# Nanobody mutations against the flagellar protein FlaG

The target is FlaG from the TACK group, possibly a single domain of it: MLAVVVPIGGVILSQGLGETNELNQRLITTGPETSNSLREDLIFEHIRFEPKSDTVTISIRNIGTIQTSVDKITVVKMDTQEVIFSQSNLASLMMIKDSGDISFKADLPNATPEEWQDSYYSNSEYKISIITGRGNFFDTIARPFNT

The starting nanobody is: DVQLVESGGGLVQAGGSLRLSCAASGFTFSDYNMYWGRQAPGKGREWVSGINDDGEIIAYASSVKGRFTISRDNAKNTLYLQMNNLKPEDTALYYCVKDPNINVVIFFPHYLPGYWGQGTQVTVSS

Here is the predicted structure of the unmutated complex.
Amino acid sequence: MLAVVVPIGGVILSQGLGETNELNQRLITTGPETSNSLREDLIFEHIRFEPKSDTVTISIRNIGTIQTSVDKITVVKMDTQEVIFSQSNLASLMMIKDSGDISFKADLPNATPEEWQDSYYSNSEYKISIITGRGNFFDTIARPFNT
Amino acid sequence: DVQLVESGGGLVQAGGSLRLSCAASGFTFSDYNMYWGRQAPGKGREWVSGINDDGEIIAYASSVKGRFTISRDNAKNTLYLQMNNLKPEDTALYYCVKDPNINVVIFFPHYLPGYWGQGTQVTVSS
């Protein structure tokens, strides 16, 4: 299910005579961009936490009706809110129906040599978030070795 | 200036093997992900394989997995592609590619980042 957050969504809640005219102008000037943002849709097909490694592989697919760009990835350890990976400015094009992998090393201090198998990290849930070039969020929750 | 010089291409019979090399200069080779790409006659560019800075993360296109092996020697600033069991479909100009994204290896079909060398020709006869 696509949860699309439009940065100007709160504009509809603004009330007032002067603000009504300004809102109409903003909606007119951002209308095509808002419509395109609603056409973005990404799914996470697989999240792999590599055993005895600090590597994460994210498999995603563009199931929307418009091309998108993967611009930022974050991984947050949910119980502690530690940001264990963050990368911006990826500008990674995904055409309609493209699928592919993104792999990286998470920051797992004091986990050597077990890495993901260290109980501090393996016994947690992780929020994996992608921000697109249009500013949409897509996220999922994953656990290492969840079988 | 970034320089990528590919070598090791040639003519080979189907089922044969070739080893491609890419000599890199003009940047800190050990800091960057590297890729092999290829372009067959009349076709668009295709990602073949990628490797991260220390070689711990490696990925292959499905069409070459099990037959091709990517590797790197950071002391020699050299990227390699061992190609075994070559098929006529592997005929292409093969390129060494420097990825601008140092912390992430991306394997998307239309992700065409960075600097591409001049390429080395591989021709596989049937």

Residues are numbered sequentially along each chain, without an antibody numbering scheme. The binder's CDR3 pairs backbone to backbone with the target strand carrying Asp101 and Ser103, and reaches the target loop from Leu90 to Met95. Its CDR2 sits near target Thr55 and Lys105.

All structures and outcomes here are computed, and none is measured. Each trial mutates the reference, meaning the best binder so far.

## Trial 1

Is the Phe108Lys variant predicted to bind less well than the reference?

Yes, far less well. In CDR3, Phe108 nestles among target Ile60, Val70, Ser92, Met94, Gly100 and Ile102. Lysine only grazes target Ser99 and Gly100, and nearby contacts also disappear. This largely nonpolar pocket probably suits a ring much better than a charge.

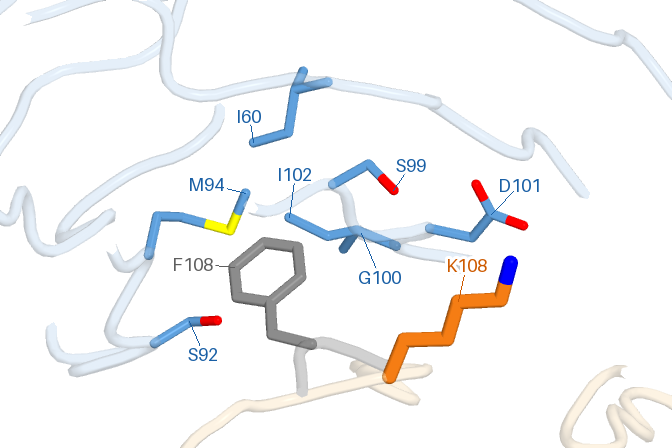
Phe108Lys near target Ile60, Met94 and Ile102, with the old side chain gray, the new one orange and target residues blue. Dashes in these pictures mark polar contacts in a single prediction; the text counts only contacts that most of the models share.

## Trial 2

Where does Asn52Trp belong: predicted stronger binder, weaker binder or no change?

Weaker binder. Asn52 in CDR2 just brushes target Lys105. Tryptophan lies against target Phe104 and Lys105, but binder Glu56 stops resting on that lysine. The bulky ring may crowd its neighbor.

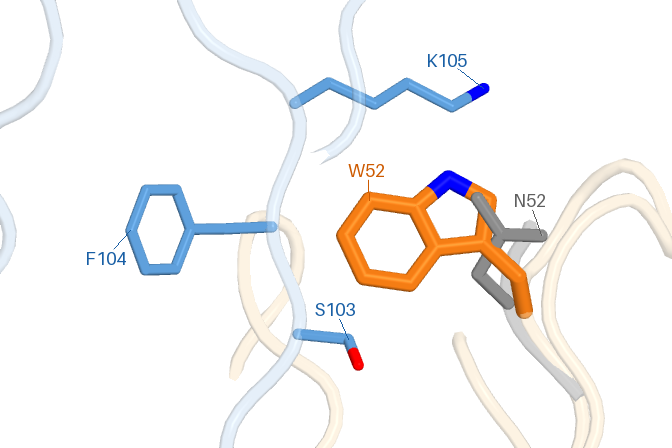
Asn52Trp beside target Phe104 and Lys105.

## Trial 3

Would Ile57Thr tighten or loosen the modelled grip?

Neither, likely. Ile57 in CDR2 rests against target Thr55, Ser103 and Phe104, while threonine only skims the first two. Binder Glu56 also loses its salt bridge to target Lys105, along with its proximity to the like charge of target Asp54. Those changes may offset each other.

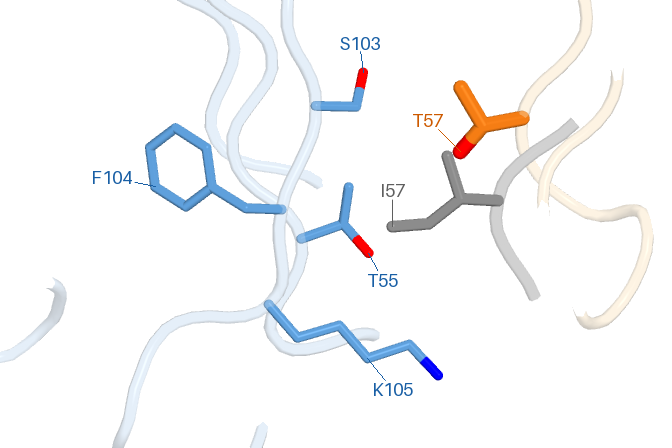
Ile57Thr with target Thr55, Ser103 and Phe104.

## Trial 4

Would Val105Ile make the binder better?

Probably, yes, and it becomes the reference. This CDR3 position keeps its backbone hydrogen bond to target Ser103, and the larger side chain now leans on that serine. Some contacts elsewhere fade, including binder Ile57 with target Phe104. A little more nonpolar bulk may suit the spot.

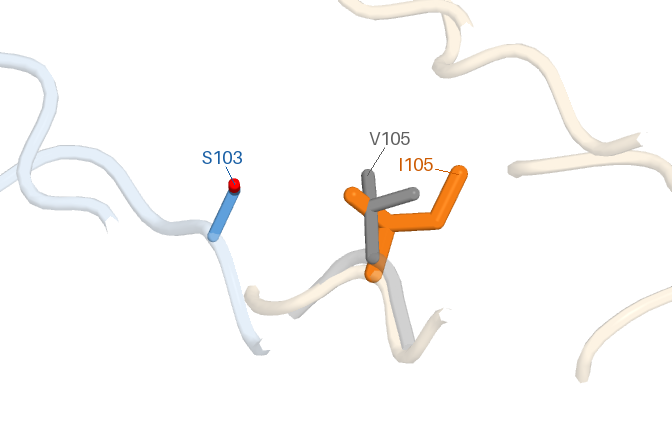
Val105Ile next to target Ser103.

## Trial 5

If only predicted improvements are worth making, does Phe107Leu with Pro109Gly qualify?

It doesn't; predicted binding falls sharply. Leu107 keeps the backbone bond to target Asp101 but loses the ring's contact with it. Gly109 hardly reaches target Asp98, where proline rested. Glycine may loosen CDR3, but either mutation could be responsible.

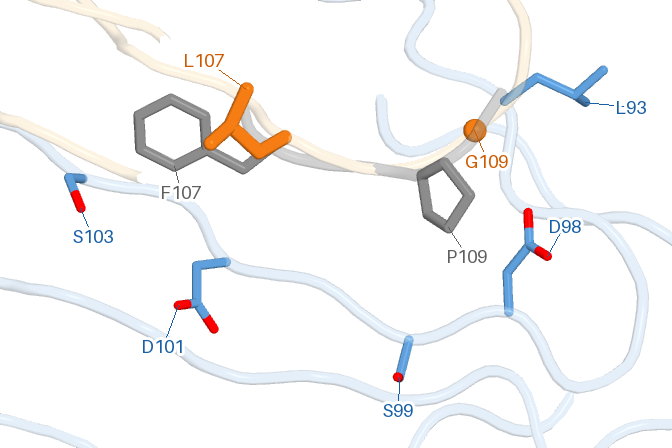
Phe107Leu and Pro109Gly with target Asp98 and Asp101.

## Trial 6

Is the Val104His variant expected to bind less well than the reference?

Yes, by a wide margin. Binder Val104, in CDR3, touches target Phe104. Histidine instead meets target Phe85 and Gln87, the binder shifts, and binder Ile105 loses its backbone bond to target Ser103. The larger, polar ring seems to disturb the strand pairing.

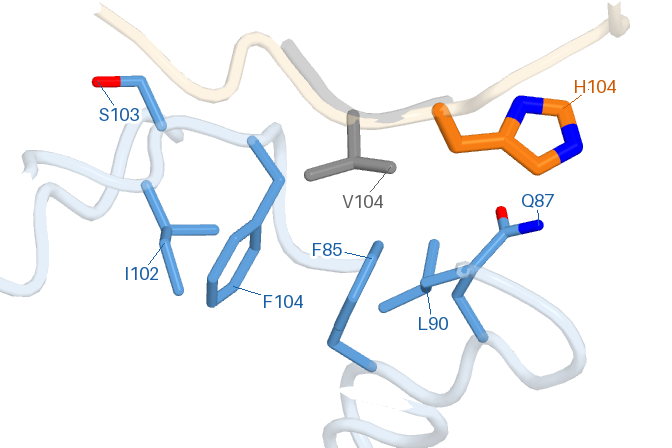
Val104His among target Phe85, Gln87 and Phe104.

## Trial 7

Is Ile105Arg a predicted stronger binder, a weaker one or no change?

A much weaker binder. Arginine keeps both the backbone bond and the side-chain contact with target Ser103. However, binder Asp54 loses its salt bridge to target Lys105, and binder Asn103 its hydrogen bond to target Gln87. The long, charged side chain may unsettle the surrounding interface.

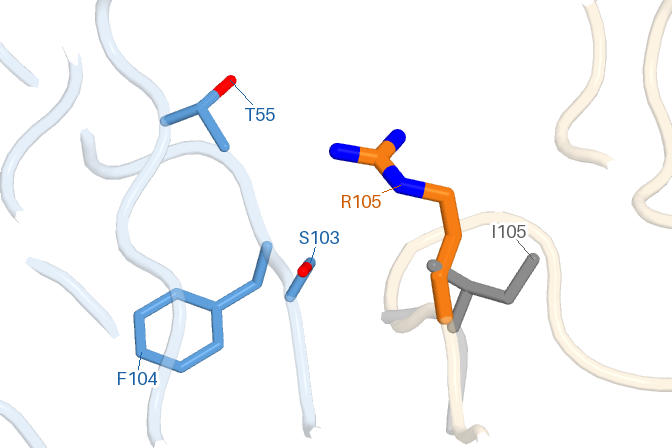
Ile105Arg with target Thr55, Ser103 and Phe104.

## Trial 8

Would Ile105Leu tighten or loosen the predicted hold on FlaG?

Tighten it, so leucine is carried forward. The backbone bond to target Ser103 remains, though the side-chain contact goes, so that contact is evidently dispensable. Binder Glu56 and Ile57 regain their contacts with target Lys105 and Phe104, respectively. Leucine's shape may let CDR2 settle better.

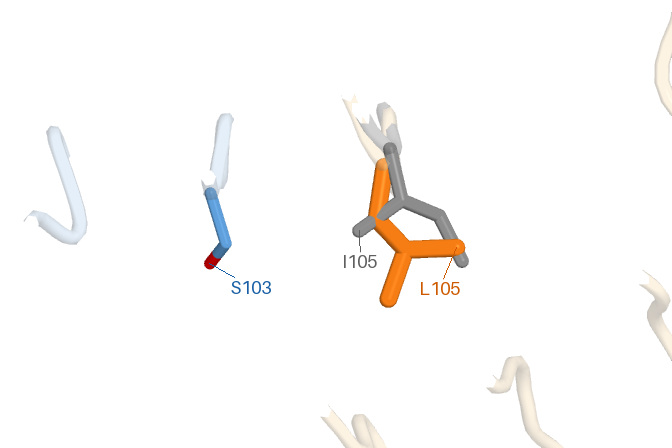
Ile105Leu beside target Ser103.

## Trial 9

Would Ile57Val improve the binder?

Probably not; it looks worse. Valine still meets target Thr55 and Ser103 but falls short of target Phe104. Threonine also lost that contact, against an earlier reference, without a predicted cost, so the contacts do not fully explain this result.

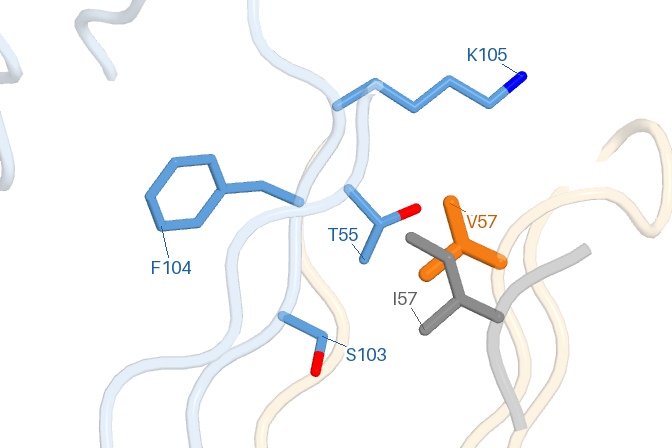
Ile57Val near target Thr55, Ser103 and Phe104.

## Trial 10

On a budget that covers only predicted gains, does Pro109Lys qualify?

It doesn't; predicted binding is flat. Lysine gives up proline's contact with target Asp98 and only brushes target Ser99, forming no salt bridge. New contacts, including binder Asn101 with target Ala91, may compensate. Proline is apparently not essential here.

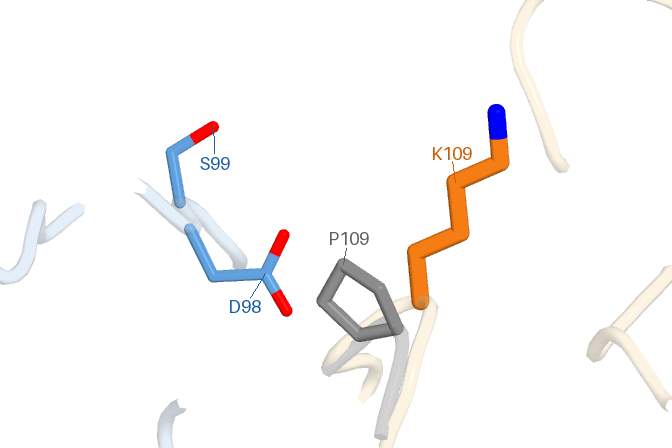
Pro109Lys with target Asp98 and Ser99.

## Trial 11

Is the variant with Ile102Pro and Pro109Glu predicted to bind less well than the reference?

Yes, less well. Binder position 102, in CDR3, has no lasting hold on the target before or after. Glu109 adds a backbone bond to target Ser99 but puts a negative charge beside target Asp98. Repulsion could be the cause, as could Pro102 reshaping the loop.

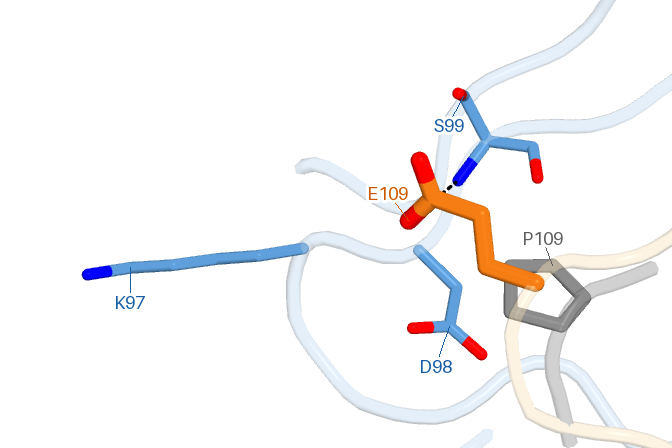
Pro109Glu near target Lys97, Asp98 and Ser99.

## Trial 12

Which prediction fits Phe107Arg with His110Val: stronger, weaker or unchanged binding?

Unchanged. Arg107 keeps the backbone bond to target Asp101 and adds a salt bridge to it. Further along CDR3, Val110 loses histidine's hydrogen bond to target Asp98 and lies against target Leu93 and Met95. A gain and a loss may cancel, but neither mutation is tested alone.

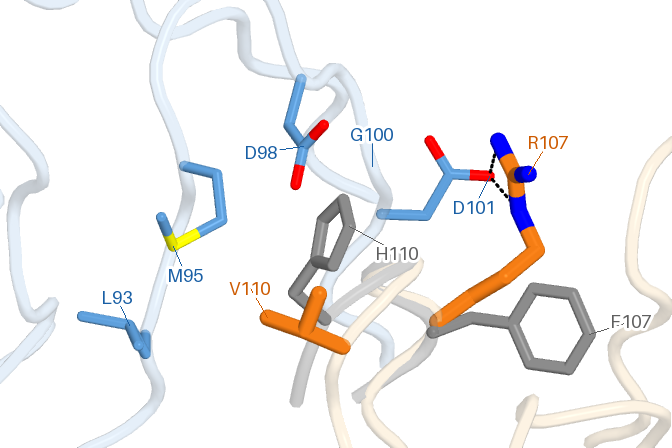
Phe107Arg and His110Val with target Leu93, Met95, Asp98 and Asp101.

## Trial 13

Would Phe108Asp tighten or loosen the computed grip?

Loosen it greatly; the model can no longer place the binder reliably. Aspartate removes the ring from the pocket lined by target Ile60, Val70, Met94 and Ile102. With both charges faring badly here, nonpolar filling is the likely requirement.

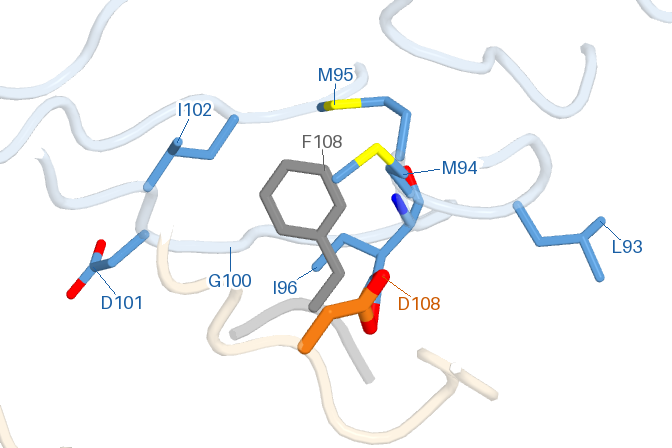
Phe108Asp with target Met94, Asp101 and Ile102.

## Trial 14

Would Leu105Phe with Ile106Thr make a better binder?

Probably not; it looks far worse. The binder docks differently, with Phe105 leaving target Ser103 for target Leu90 and Ser92. Thr106 only skims the loop where isoleucine met those same two residues. Extra bulk at 105 or lost nonpolar surface at 106 could each disrupt the fit.

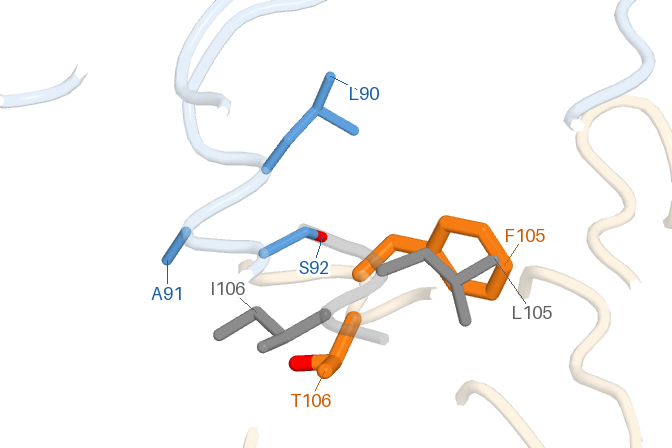
Leu105Phe and Ile106Thr near target Leu90, Ala91 and Ser92, with the old binder laid onto the new pose.

## Trial 15

Does Asp54Tyr earn a place among predicted improvements?

It doesn't; predicted binding stays about level. Binder Asp54, in CDR2, forms a salt bridge with target Lys105, whereas tyrosine finds no lasting partner. Binder Glu56 also no longer sits near the like charge of target Asp54, which may offset the loss.

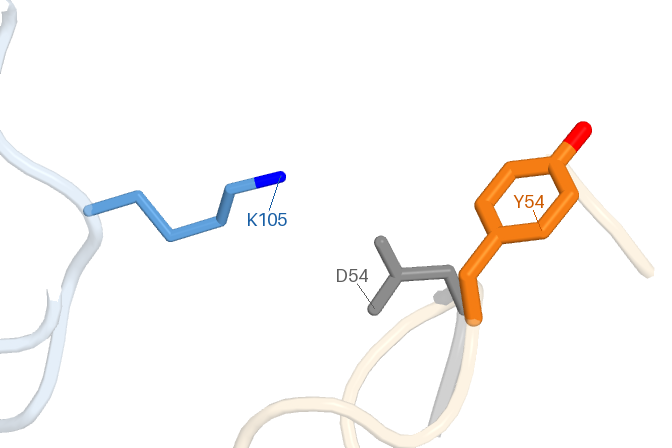
Asp54Tyr and target Lys105.

## Trial 16

Is the variant with Pro100Ile and His110Ser expected to bind less well than the reference?

No, it is predicted to bind better and becomes the reference. In CDR3, Pro100 has no persistent target contact, but Ile100 reaches target Ala91, and binder Asn101 gains a hydrogen bond to that alanine's backbone. Ser110 keeps the hydrogen bond to target Asp98 while trading target Met95 for Leu93. A closer fit along this loop may explain the gain, which belongs to the pair.

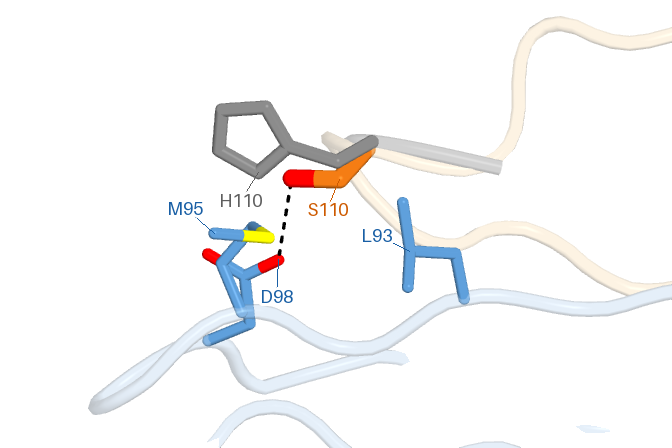
His110Ser with target Leu93, Met95 and Asp98.

## Trial 17

Does Glu56Asp sort as a predicted stronger binder, a weaker one or no change?

No change. The shorter CDR2 side chain keeps the salt bridge to target Lys105. It stops lying along that lysine but also avoids the like charge of target Asp54, plausibly an even trade.

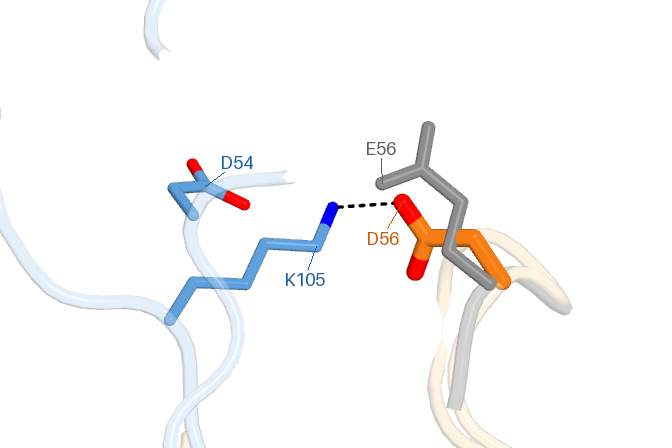
Glu56Asp with target Asp54 and Lys105.

## The resulting design

The best design comes from trial 16 and carries Pro100Ile, Val105Leu and His110Ser. It is predicted to bind far better than the start, with a confidently modelled interface.

Its sequence is: DVQLVESGGGLVQAGGSLRLSCAASGFTFSDYNMYWGRQAPGKGREWVSGINDDGEIIAYASSVKGRFTISRDNAKNTLYLQMNNLKPEDTALYYCVKDININVLIFFPSYLPGYWGQGTQVTVSS

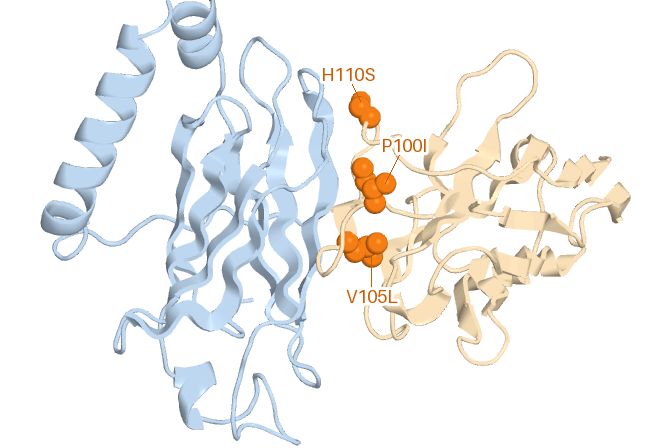
The final complex, with the target pale blue, the binder pale orange and side chains that differ from the start as orange spheres.

## What FlaG wants from a binder

The predictions favor a CDR3 whose positions 105 and 107 pair with the backbone of target Ser103 and Asp101, while binder Phe108 fills the neighboring nonpolar pocket. Binder position 104 does better with valine than histidine, and 105 favors a medium aliphatic side chain, leucine most of all. Binder Ile100 and Ser110 are favored together, reaching target Ala91 and Asp98.

CDR2 contributes less decisively. Isoleucine is preferred to valine at binder position 57, either acid serves at 56, and the salt bridge from 54 appears dispensable.

The predictions argue against charge at binder position 108, arginine at 105, histidine at 104 and tryptophan at 52. Glycine or glutamate at 109, leucine at 107, proline at 102, phenylalanine at 105 and threonine at 106 also warrant caution, though each fares poorly only in a paired trial.